A glutamine on a short helix sat at the heart of this binding site, where four side chains of a starting nanobody converged on it. The target was lysophospholipase-like protein 1 isoform X2 from Anabrus simplex, and the sequence used may be one domain of it.

The target sequence: MAQRSHAWFNRPKVSLDAPEDLTTIDSMAQELSVLVNKEVEQGIPLNRIIVGGFSNGGTMALHLAYRYLPQLSGVFALSTFLNHNSSVYEALQMKTTQELPPLFMCHGDQDGLVSDEWASQTANTLQKLGVDVQFHIIKDADHELTKRELLQLMDWISEKLPPLGELST

The starting nanobody: QVQLVESGGGLVQPGGSLRLSCVASGFTLGDYPMNWFRQAPGKEREFVAGVFGGRSRKYYADSVKGRFTVSRDDAKNTVYLQMNSLKPEDTGVYYCKRFDESLNEYLWGQGTQVTVSS

Structure prediction before any mutation:
């Protein structure tokens, strides 16, 4: 029995040193940008939109936020990493002001698919490029979403997107 | 006190070469990304080149690829920009840049003028 899985983009190898497949990454980012821009056209400003994802979805969120939509309110990237020579890093080097979406990252320390060291290197690199990164290691977690990290994420989201009623005064 | 000081600019004929230096003080270069930008009169600053995470990762604007080389010397705490085959459109003030984590701001040098006569 053959099984097919959906992929956000093509990834030839799960490794820091593998090249990015920018053709498939950029194709997906353009599609996602259209969806976000439709919300903006309906009156939701970019600085009230957070994007994020898990695993390859988290990688896509990083590309979307830092290469396409830098005015987003924030981005979260869970159990993921960027390749060593990622185009996200190239784009960030071109910035002249530190007006970048803040980033929330979490990673399990028992992740057998994506090393938490790769996530740590990603977070550290983004921080040195000027991103406000909050990074958490989740003890005893594999390549999975945990309730512990989702509670931390919800707190972070509340901080970055406070209720609008208080802002009108 | 963290500072970046550029030098090595000047007047040069088209096709000539210059080597710019950016001397860092108050910190070591380490694994921090270091960038060169330039600004022509009446234009915004534009990215030229970067060296990142040590000497193994280098980035260039398309307009300078094959002509410019970025490098660093840890013993002198200095980043270099070797500029060959210079063109009039390379004229401008060249700045080096890094992110200052303690200030949460980009730190810029004062700049050095490069003029390529037509």
């Amino acid at each position: 029995m053959a099984q097919r899985s959906h992929a956000w983009f093509n990834r030839p190898k799960v490794s820091l040193d593998a090249p990015e497949d920018l053709t498939t990454i950029d194709s997906m980012a353009q599609e996602l940008s259209v969806l976000v821009n439709k919300e903006v056209e309906q009156g939701i400003p970019l600085n009230r939109i957070i994007v994020g994802g898990f695993s390859n979805g988290g990688t896509m969120a990083l590309h979307l936020a830092y290469r396409y939509l830098p005015q987003l309110s924030g981005v979260f990237a869970l159990s993921t990493f960027l390749n060593h020579n990622s185009s996200v890093y190239e784009a960030l080097q071109m910035k002249t002001t530190q007006e970048l979406p803040p980033l929330f990252m979490c990673h399990g320390d028992q992740d057998g698919l994506v090393s938490d060291e790769w996530a740590s290197q990603t977070a550290n690199t983004l921080q040195k490029l000027g991103v406000d990164v909050q990074f958490h290691i989740i003890k005893d977690a594999d390549h999975e979403l945990t309730k512990r990290e989702l509670l931390q994420l919800m707190d972070w989201i509340s901080e970055k997107l406070p209720p609008l009623g208080e802002l009108s005064t | 006190q963290v500072q970046l000081v550029e030098s090595g600019g000047g007047l040069v004929q088209p096709g000539g070469s210059l080597r710019l230096s950016c001397v860092a003080s108050g910190f070591t270069l380490g694994d921090y990304p270091m960038n060169w930008f330039r600004q022509a009169p009446g234009k915004e600053r534009e990215f030229v080149a970067g060296v990142f995470g040590g000497r193994s990762r280098k980035y260039y604007a398309d307009s300078v690829k094959g002509r410019f080389t970025v490098s660093r010397d840890d013993a002198k705490n200095t980043v270099y920009l070797q500029m060959n085959s210079l063109k009039p459109e390379d004229t401008g003030v060249y700045y080096c840049k890094r992110f200052d984590e303690s200030l949460n701001e980009y730190l810029w040098g004062q700049g050095t003028q490069v003029t390529v006569s037509s």

Every structure and every change in binding described here was predicted, not measured. Numbering runs sequentially along each chain and follows no antibody scheme.

That glutamine, target Q93, was met by binder residues N35, F47, Y59 and K97. The binder's CDR1 loop leaned on target K128 and L129, CDR2 reached target H84, and CDR3 lay along the target loop from K95 to Q98. A script chose the edits, building each candidate on the best design so far, called the template.

The first candidate combined D31E and N104L. Binder D31 in CDR1 had formed a salt bridge with target K128, while N104 in CDR3 only grazed target Q98. Computed binding went down sharply. The nanobody could not be placed reliably, leaving no new contacts to interpret. Glutamate keeps the charge but holds it farther out, which may have disturbed the salt bridge, though the leucine could equally have been responsible.

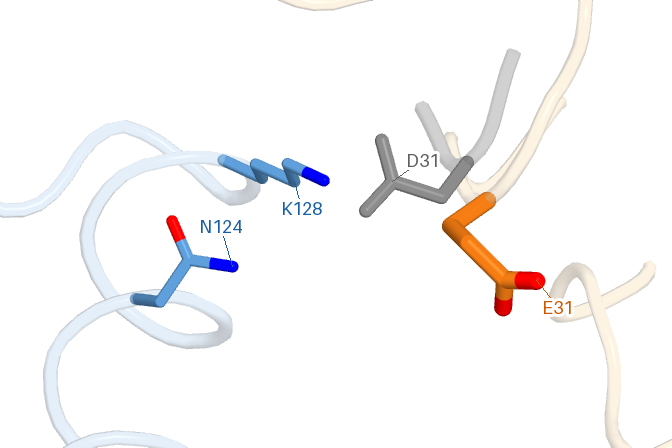
D31E beside target N124 and K128, with the old side chain gray, the new one orange and target residues blue, as in all close-ups. These views use one predicted model apiece and draw its polar contacts as dashes; the discussion ignores those that don't recur across predictions.

Next came Y32F and N104R. Binder Y32 in CDR1 had rested against target K128, and N104 had its faint contact with target Q98. The pair was predicted to be beneficial and became the template. F32 still lay against K128, now joined by binder P33, while R104 hydrogen-bonded to the backbone of target V131 and touched target D132. A long, positive side chain plausibly suited this acidic spot, although neither edit was tested alone.

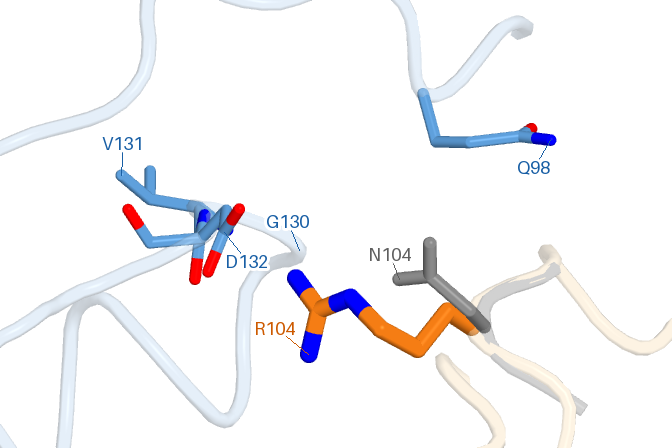
N104R with target Q98, G130, V131 and D132.

F32L and R57S followed. In the template, binder F32 met target K128, and R57 in CDR2 lay against target N85. Computed binding went down. L32 still reached the lysine, S57 made a hydrogen bond to N85, and binder E101 gained a contact with target K128. Those contacts did not explain the decline, though leucine may have covered the lysine's hydrocarbon stem less well than a flat ring.

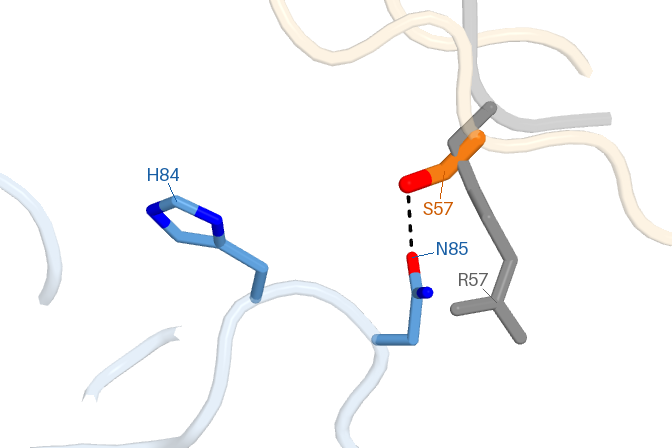
R57S next to target H84 and N85.

Another candidate paired F32H, at the ring resting on target K128, with G50V, at a CDR2 glycine that just brushed target Q93. It was predicted to be strongly deleterious. H32 kept the lysine contact, and V50 pressed against Q93, but binder N35 lost its packing on that glutamine. Valine may have crowded the space around Q93, and the more polar histidine may have added to the cost.

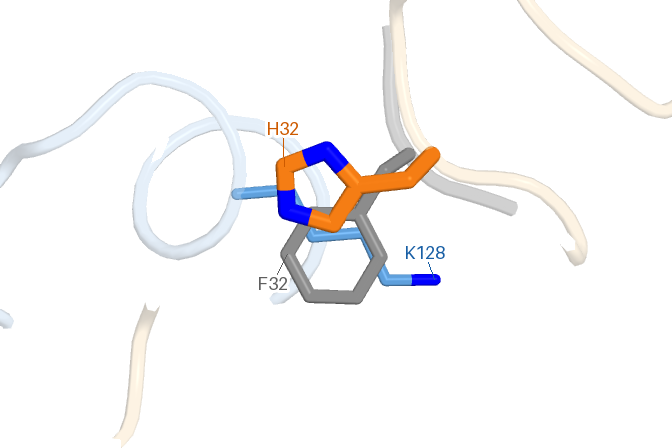
F32H beside target K128.

F52P and F99Y changed two phenylalanines. Binder F52 in CDR2 had touched target Y89, Q93 and T125, and F99 in CDR3 had covered target K128, L129 and G130. Computed binding fell steeply, and no dependable model of the complex emerged. Proline could have distorted CDR2, while the added hydroxyl may have fitted poorly against the end of the target helix.

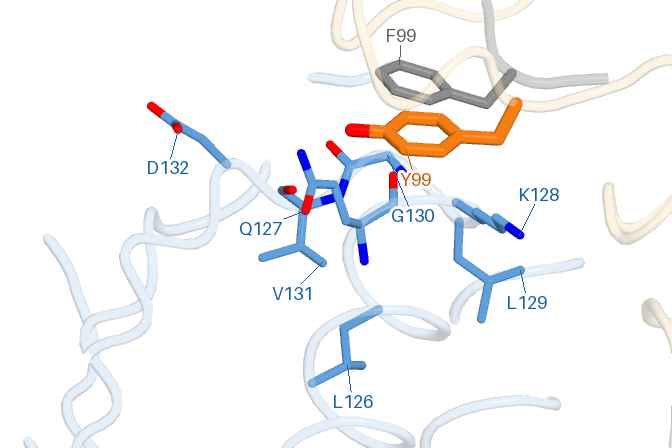
F99Y laid onto the template's pose, with target residues L126 through D132.

The next candidate restored a tyrosine beside target K128 with F32Y and added Y106L. Binder Y106 in CDR3 had stretched along target K95 to Q98, hydrogen-bonding to the backbone of target T97 and L129. These edits were predicted to be deleterious. Y32 kept its contact, but L106 reached only target T96 and T97 and made neither hydrogen bond, and binder N35 lost its packing on target Q93. Leucine probably covered too little of the loop.

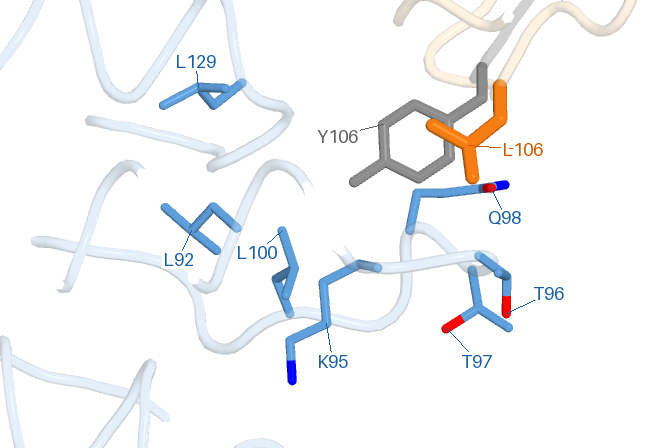
Y106L among target L92, K95 to Q98, L100 and L129.

E105V and Y106I altered neighbours in CDR3, a glutamate that scarcely met target Q98 and the tyrosine spanning target K95 to Q98. Computed binding dropped. V105 stayed at the margin, while I106 touched target T96, T97 and Q98 but gave up K95 and the backbone hydrogen bonds. Binder D31 and F99 also stopped packing against target K128, suggesting that a branched side chain in place of the ring shifted how the nanobody sat.

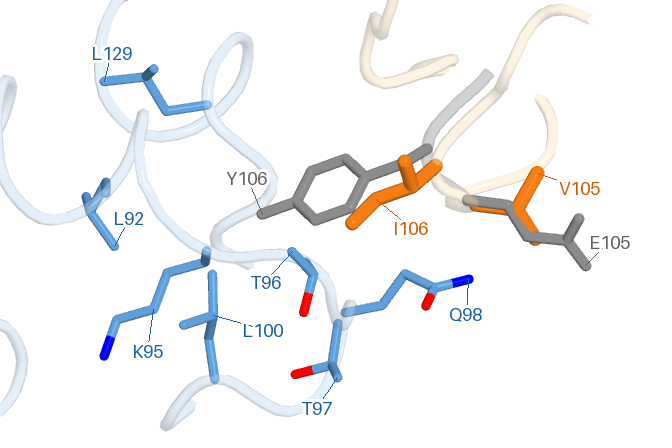
Y106I and E105V with target L92, K95 to Q98, L100 and L129.

Y106I was then combined with F99L, replacing both the ring along target K95 to Q98 and the ring over target K128 to G130. The predicted effect was severely deleterious. The bound arrangement was too uncertain to read. Both replacements were hydrophobic, so greasiness alone seemed unable to stand in for the two broad aromatic faces.

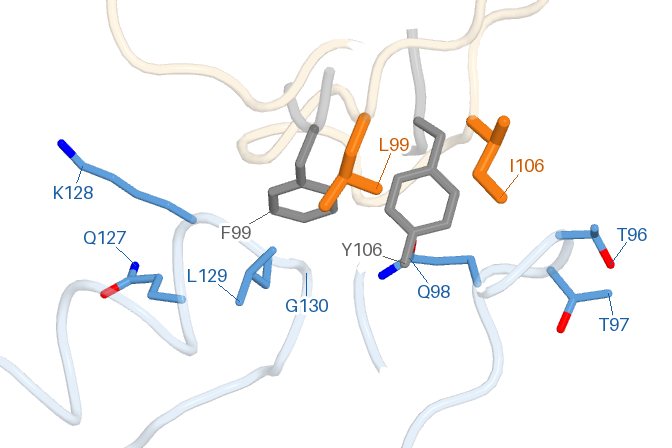
Y106I and F99L with target T96 to Q98 and Q127 to G130.

F32I and F99L came next. Both binder phenylalanines had touched target K128, with F99 extending to target L129 and G130. Computed binding went down by a wide margin, and the candidate found no convincing position on the target. Removing both rings may have dismantled the surface against which the lysine lay, though each edit's share was unclear.

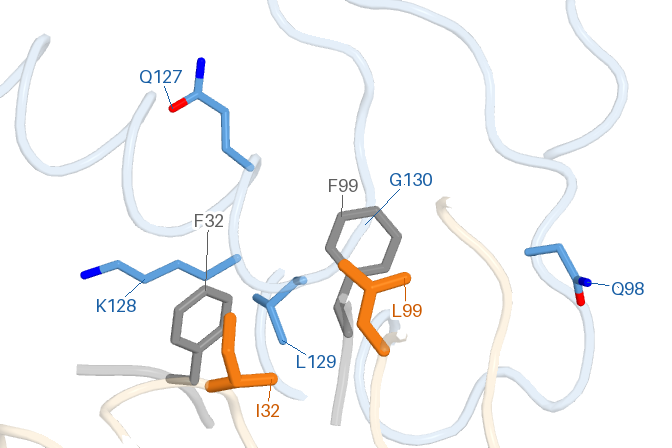
F99L and F32I near target Q98 and Q127 to G130.

R57S returned alongside E105T. Binder R57 had leaned on target N85, and E105 had skimmed target Q98. This combination was predicted to be neutral, so the template stayed. S57 hydrogen-bonded to N85, and T105 remained peripheral. Both positions appeared tolerant, which pointed to F32L as the likelier cause of the earlier decline with R57S.

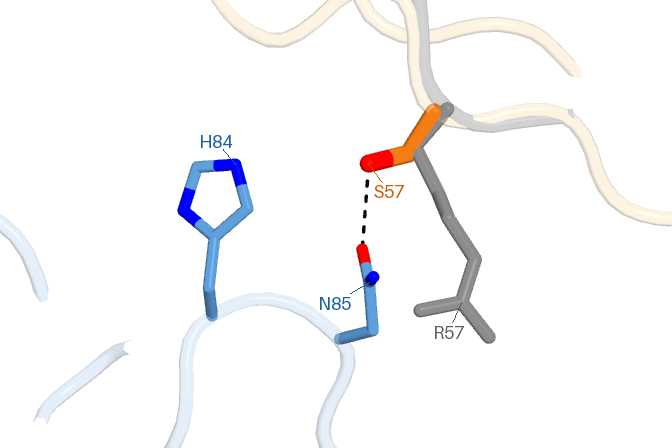
R57S with target H84 and N85.

The following candidate carried Y59Q and F99Y. Binder Y59 in CDR2 had lain across target E90 and Q93, and F99 across target K128 to G130. A large fall in computed binding resulted. Q59 held only E90. Y99 added target Q98 and Q127 to its contacts, but binder F47 lost target Q93 and binder R104 lost target D132. The hydroxyl may have nudged the interface out of register, or the missing ring at 59 may have left Q93 less well enclosed.

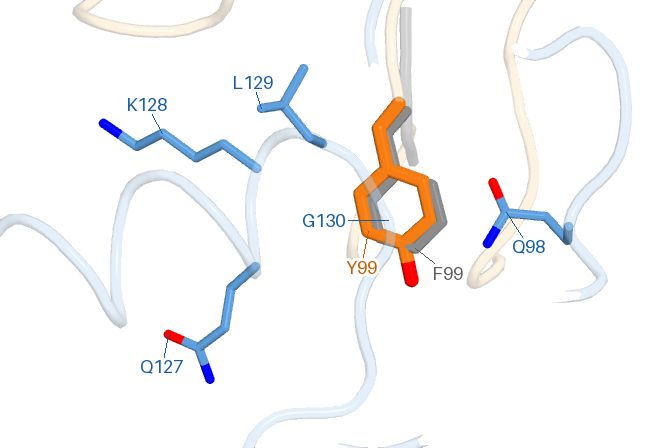
F99Y against target Q98 and Q127 to G130.

G50P and Y106R replaced the glycine at the edge of target Q93 and the tyrosine lining target K95 to Q98. They were predicted to be highly deleterious, with no trustworthy structure to inspect. Proline restricts a backbone that glycine leaves flexible, and arginine would have brought a positive charge near target K95. Either could have hurt.

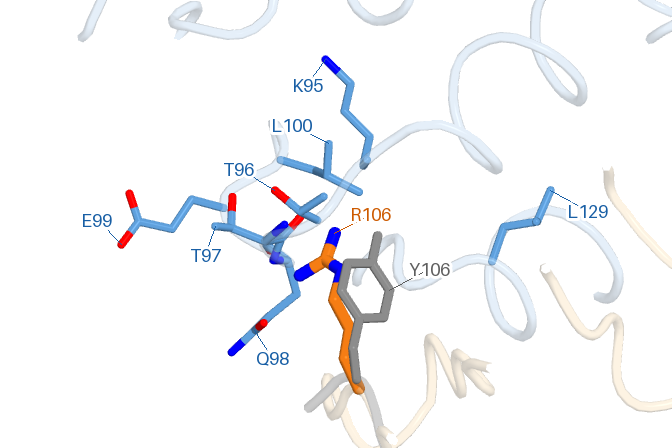
Y106R laid onto the template's pose, with target K95 to L100 and L129.

G54D and R57I both fell in CDR2. Binder G54 had made no lasting contact with the target, while R57 had rested on target N85. Computed binding went up, and this candidate became the template. I57 packed against both target H84 and N85, although binder R55 lost a hydrogen bond to H84. A compact hydrophobic side chain may have suited the histidine ring. D54 found no steady partner, but an indirect contribution could not be excluded.

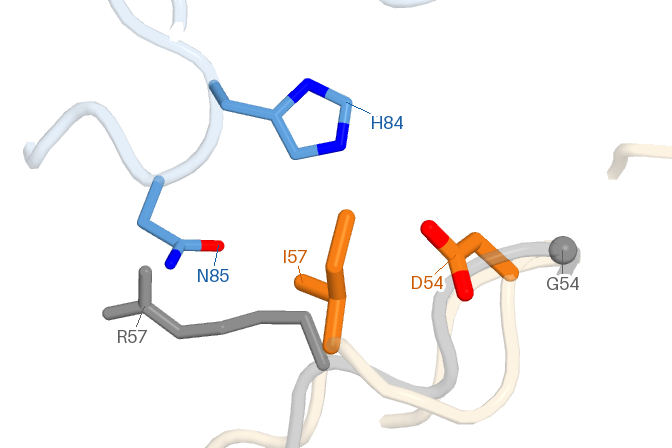
R57I and G54D with target H84 and N85.

Then came F52L and Y106F. Binder F52 had contacted target Y89, Q93 and T125, and Y106 had lined target K95 to Q98 while hydrogen-bonding to the backbone of target L129. The edits were predicted to be beneficial and were carried forward.

L52 touched only Y89, and F106 kept the whole loop contact without the hydrogen bond. Elsewhere, new hydrogen bonds linked binder D31 to target N124 and binder Y59 to the backbone of target S86. The ring at 106 thus seemed to matter more than its hydroxyl, and trimming these side chains may have let the nanobody settle more closely.

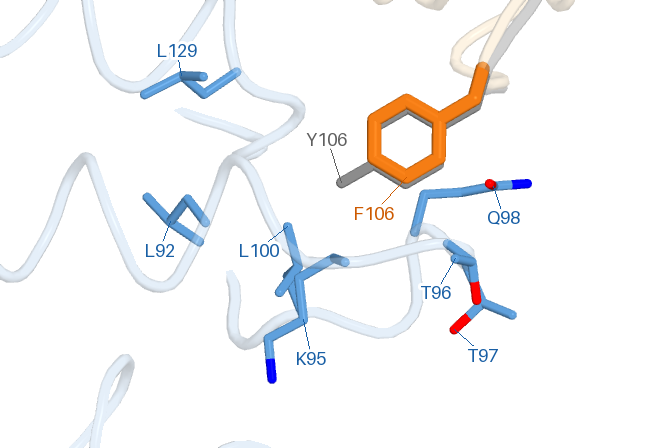
Y106F among target L92, K95 to Q98, L100 and L129.

On this template, G50K was tried with I57L. Binder G50 had hardly reached target Q93, and I57 had sat against target H84 and N85. Computed binding went down heavily, and the complex could not be modelled with confidence. Exchanging isoleucine for leucine is modest, so the likelier problem was a long, charged lysine where there had been no side chain.

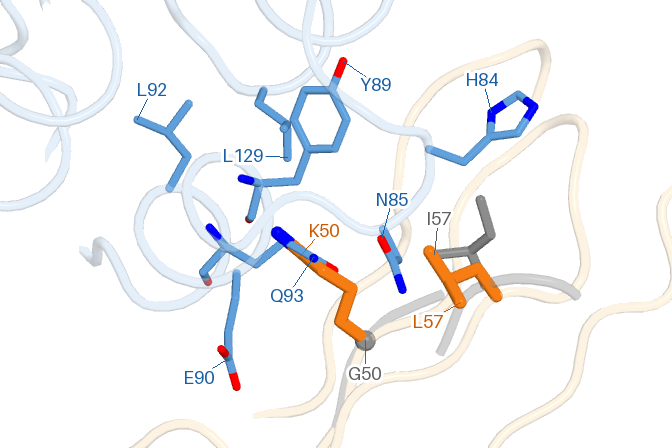
I57L and G50K laid onto the template's pose, with target residues including H84, N85, Y89 and Q93.

G50K was also paired with L52Y, changing the glycine near target Q93 and the leucine on target Y89. This too was predicted to be strongly deleterious, and it gave no reliable placement. Every candidate that filled position 50 had fared badly, consistent with a shortage of room, although each carried a second edit.

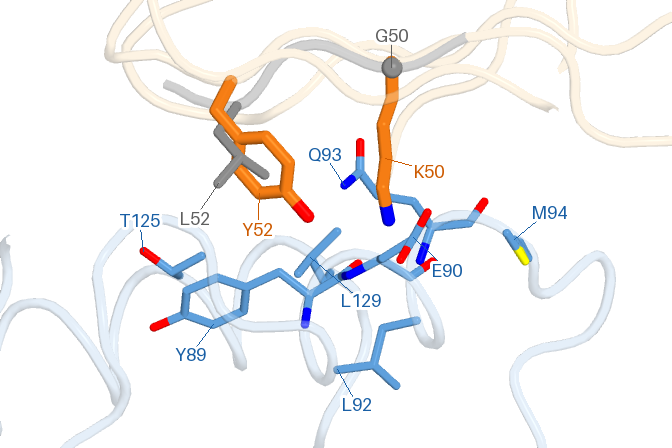
L52Y and G50K laid onto the template's pose, with target residues including Y89, Q93, T125 and L129.

N35L and Y59M changed two partners of target Q93. Binder N35 in CDR1 had hydrogen-bonded to it, while Y59 had touched target E90 and Q93 and bonded to the backbone of target N85 and S86. Computed binding dropped far below that of the template.

L35 still touched Q93 but could not hydrogen-bond to it. M59 lay against target N85, Y89 and E90, without Q93 or the backbone bonds. Binder K97 and R104 lost their bonds to the backbone of target Q93 and G130, respectively, and binder F106 slipped off target K95. Stripping polar groups from this cluster probably loosened the wider interface.

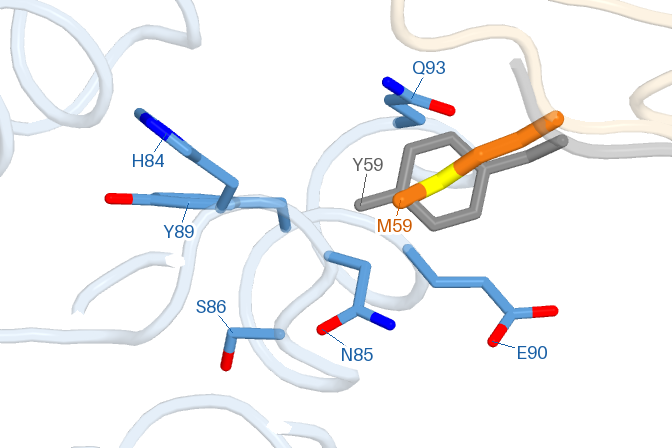
Y59M with target H84, N85, S86, Y89, E90 and Q93.

The best design overall was the template that emerged from F52L and Y106F, which also carried Y32F, N104R, G54D and R57I. Its computed binding was far better than that of the start, and its interface was predicted with confidence.

Its sequence: QVQLVESGGGLVQPGGSLRLSCVASGFTLGDFPMNWFRQAPGKEREFVAGVLGDRSIKYYADSVKGRFTVSRDDAKNTVYLQMNSLKPEDTGVYYCKRFDESLREFLWGQGTQVTVSS

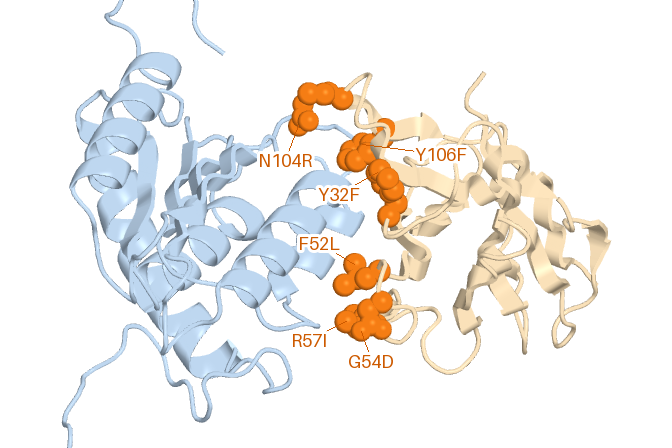
The whole final complex, with the target pale blue, the binder pale orange and side chains that differ from the start as orange spheres.

For this target, the predictions favored a binder that surrounded target Q93 with hydrogen bonds from N35 and K97 and rings from F47 and Y59, while leaving position 50 as glycine. Around target K128, they favored binder aspartate at 31 and phenylalanines at 32 and 99. Target M94 to Q98 was best covered by aromatic side chains, with binder F106 joining framework residues F37 and W108. At the edges, the preferred designs had arginine at 104 near target D132, isoleucine at 57 on target H84 and N85, and leucine at 52 on target Y89.

Because edits always came in pairs, each of these preferences remained an inference. With that caution, the predictions argued against adding a side chain at binder position 50, removing the hydrogen-bonding groups at 35 and 59, adding a hydroxyl at 99, or trading the rings at 32, 99 and 106 for aliphatic side chains.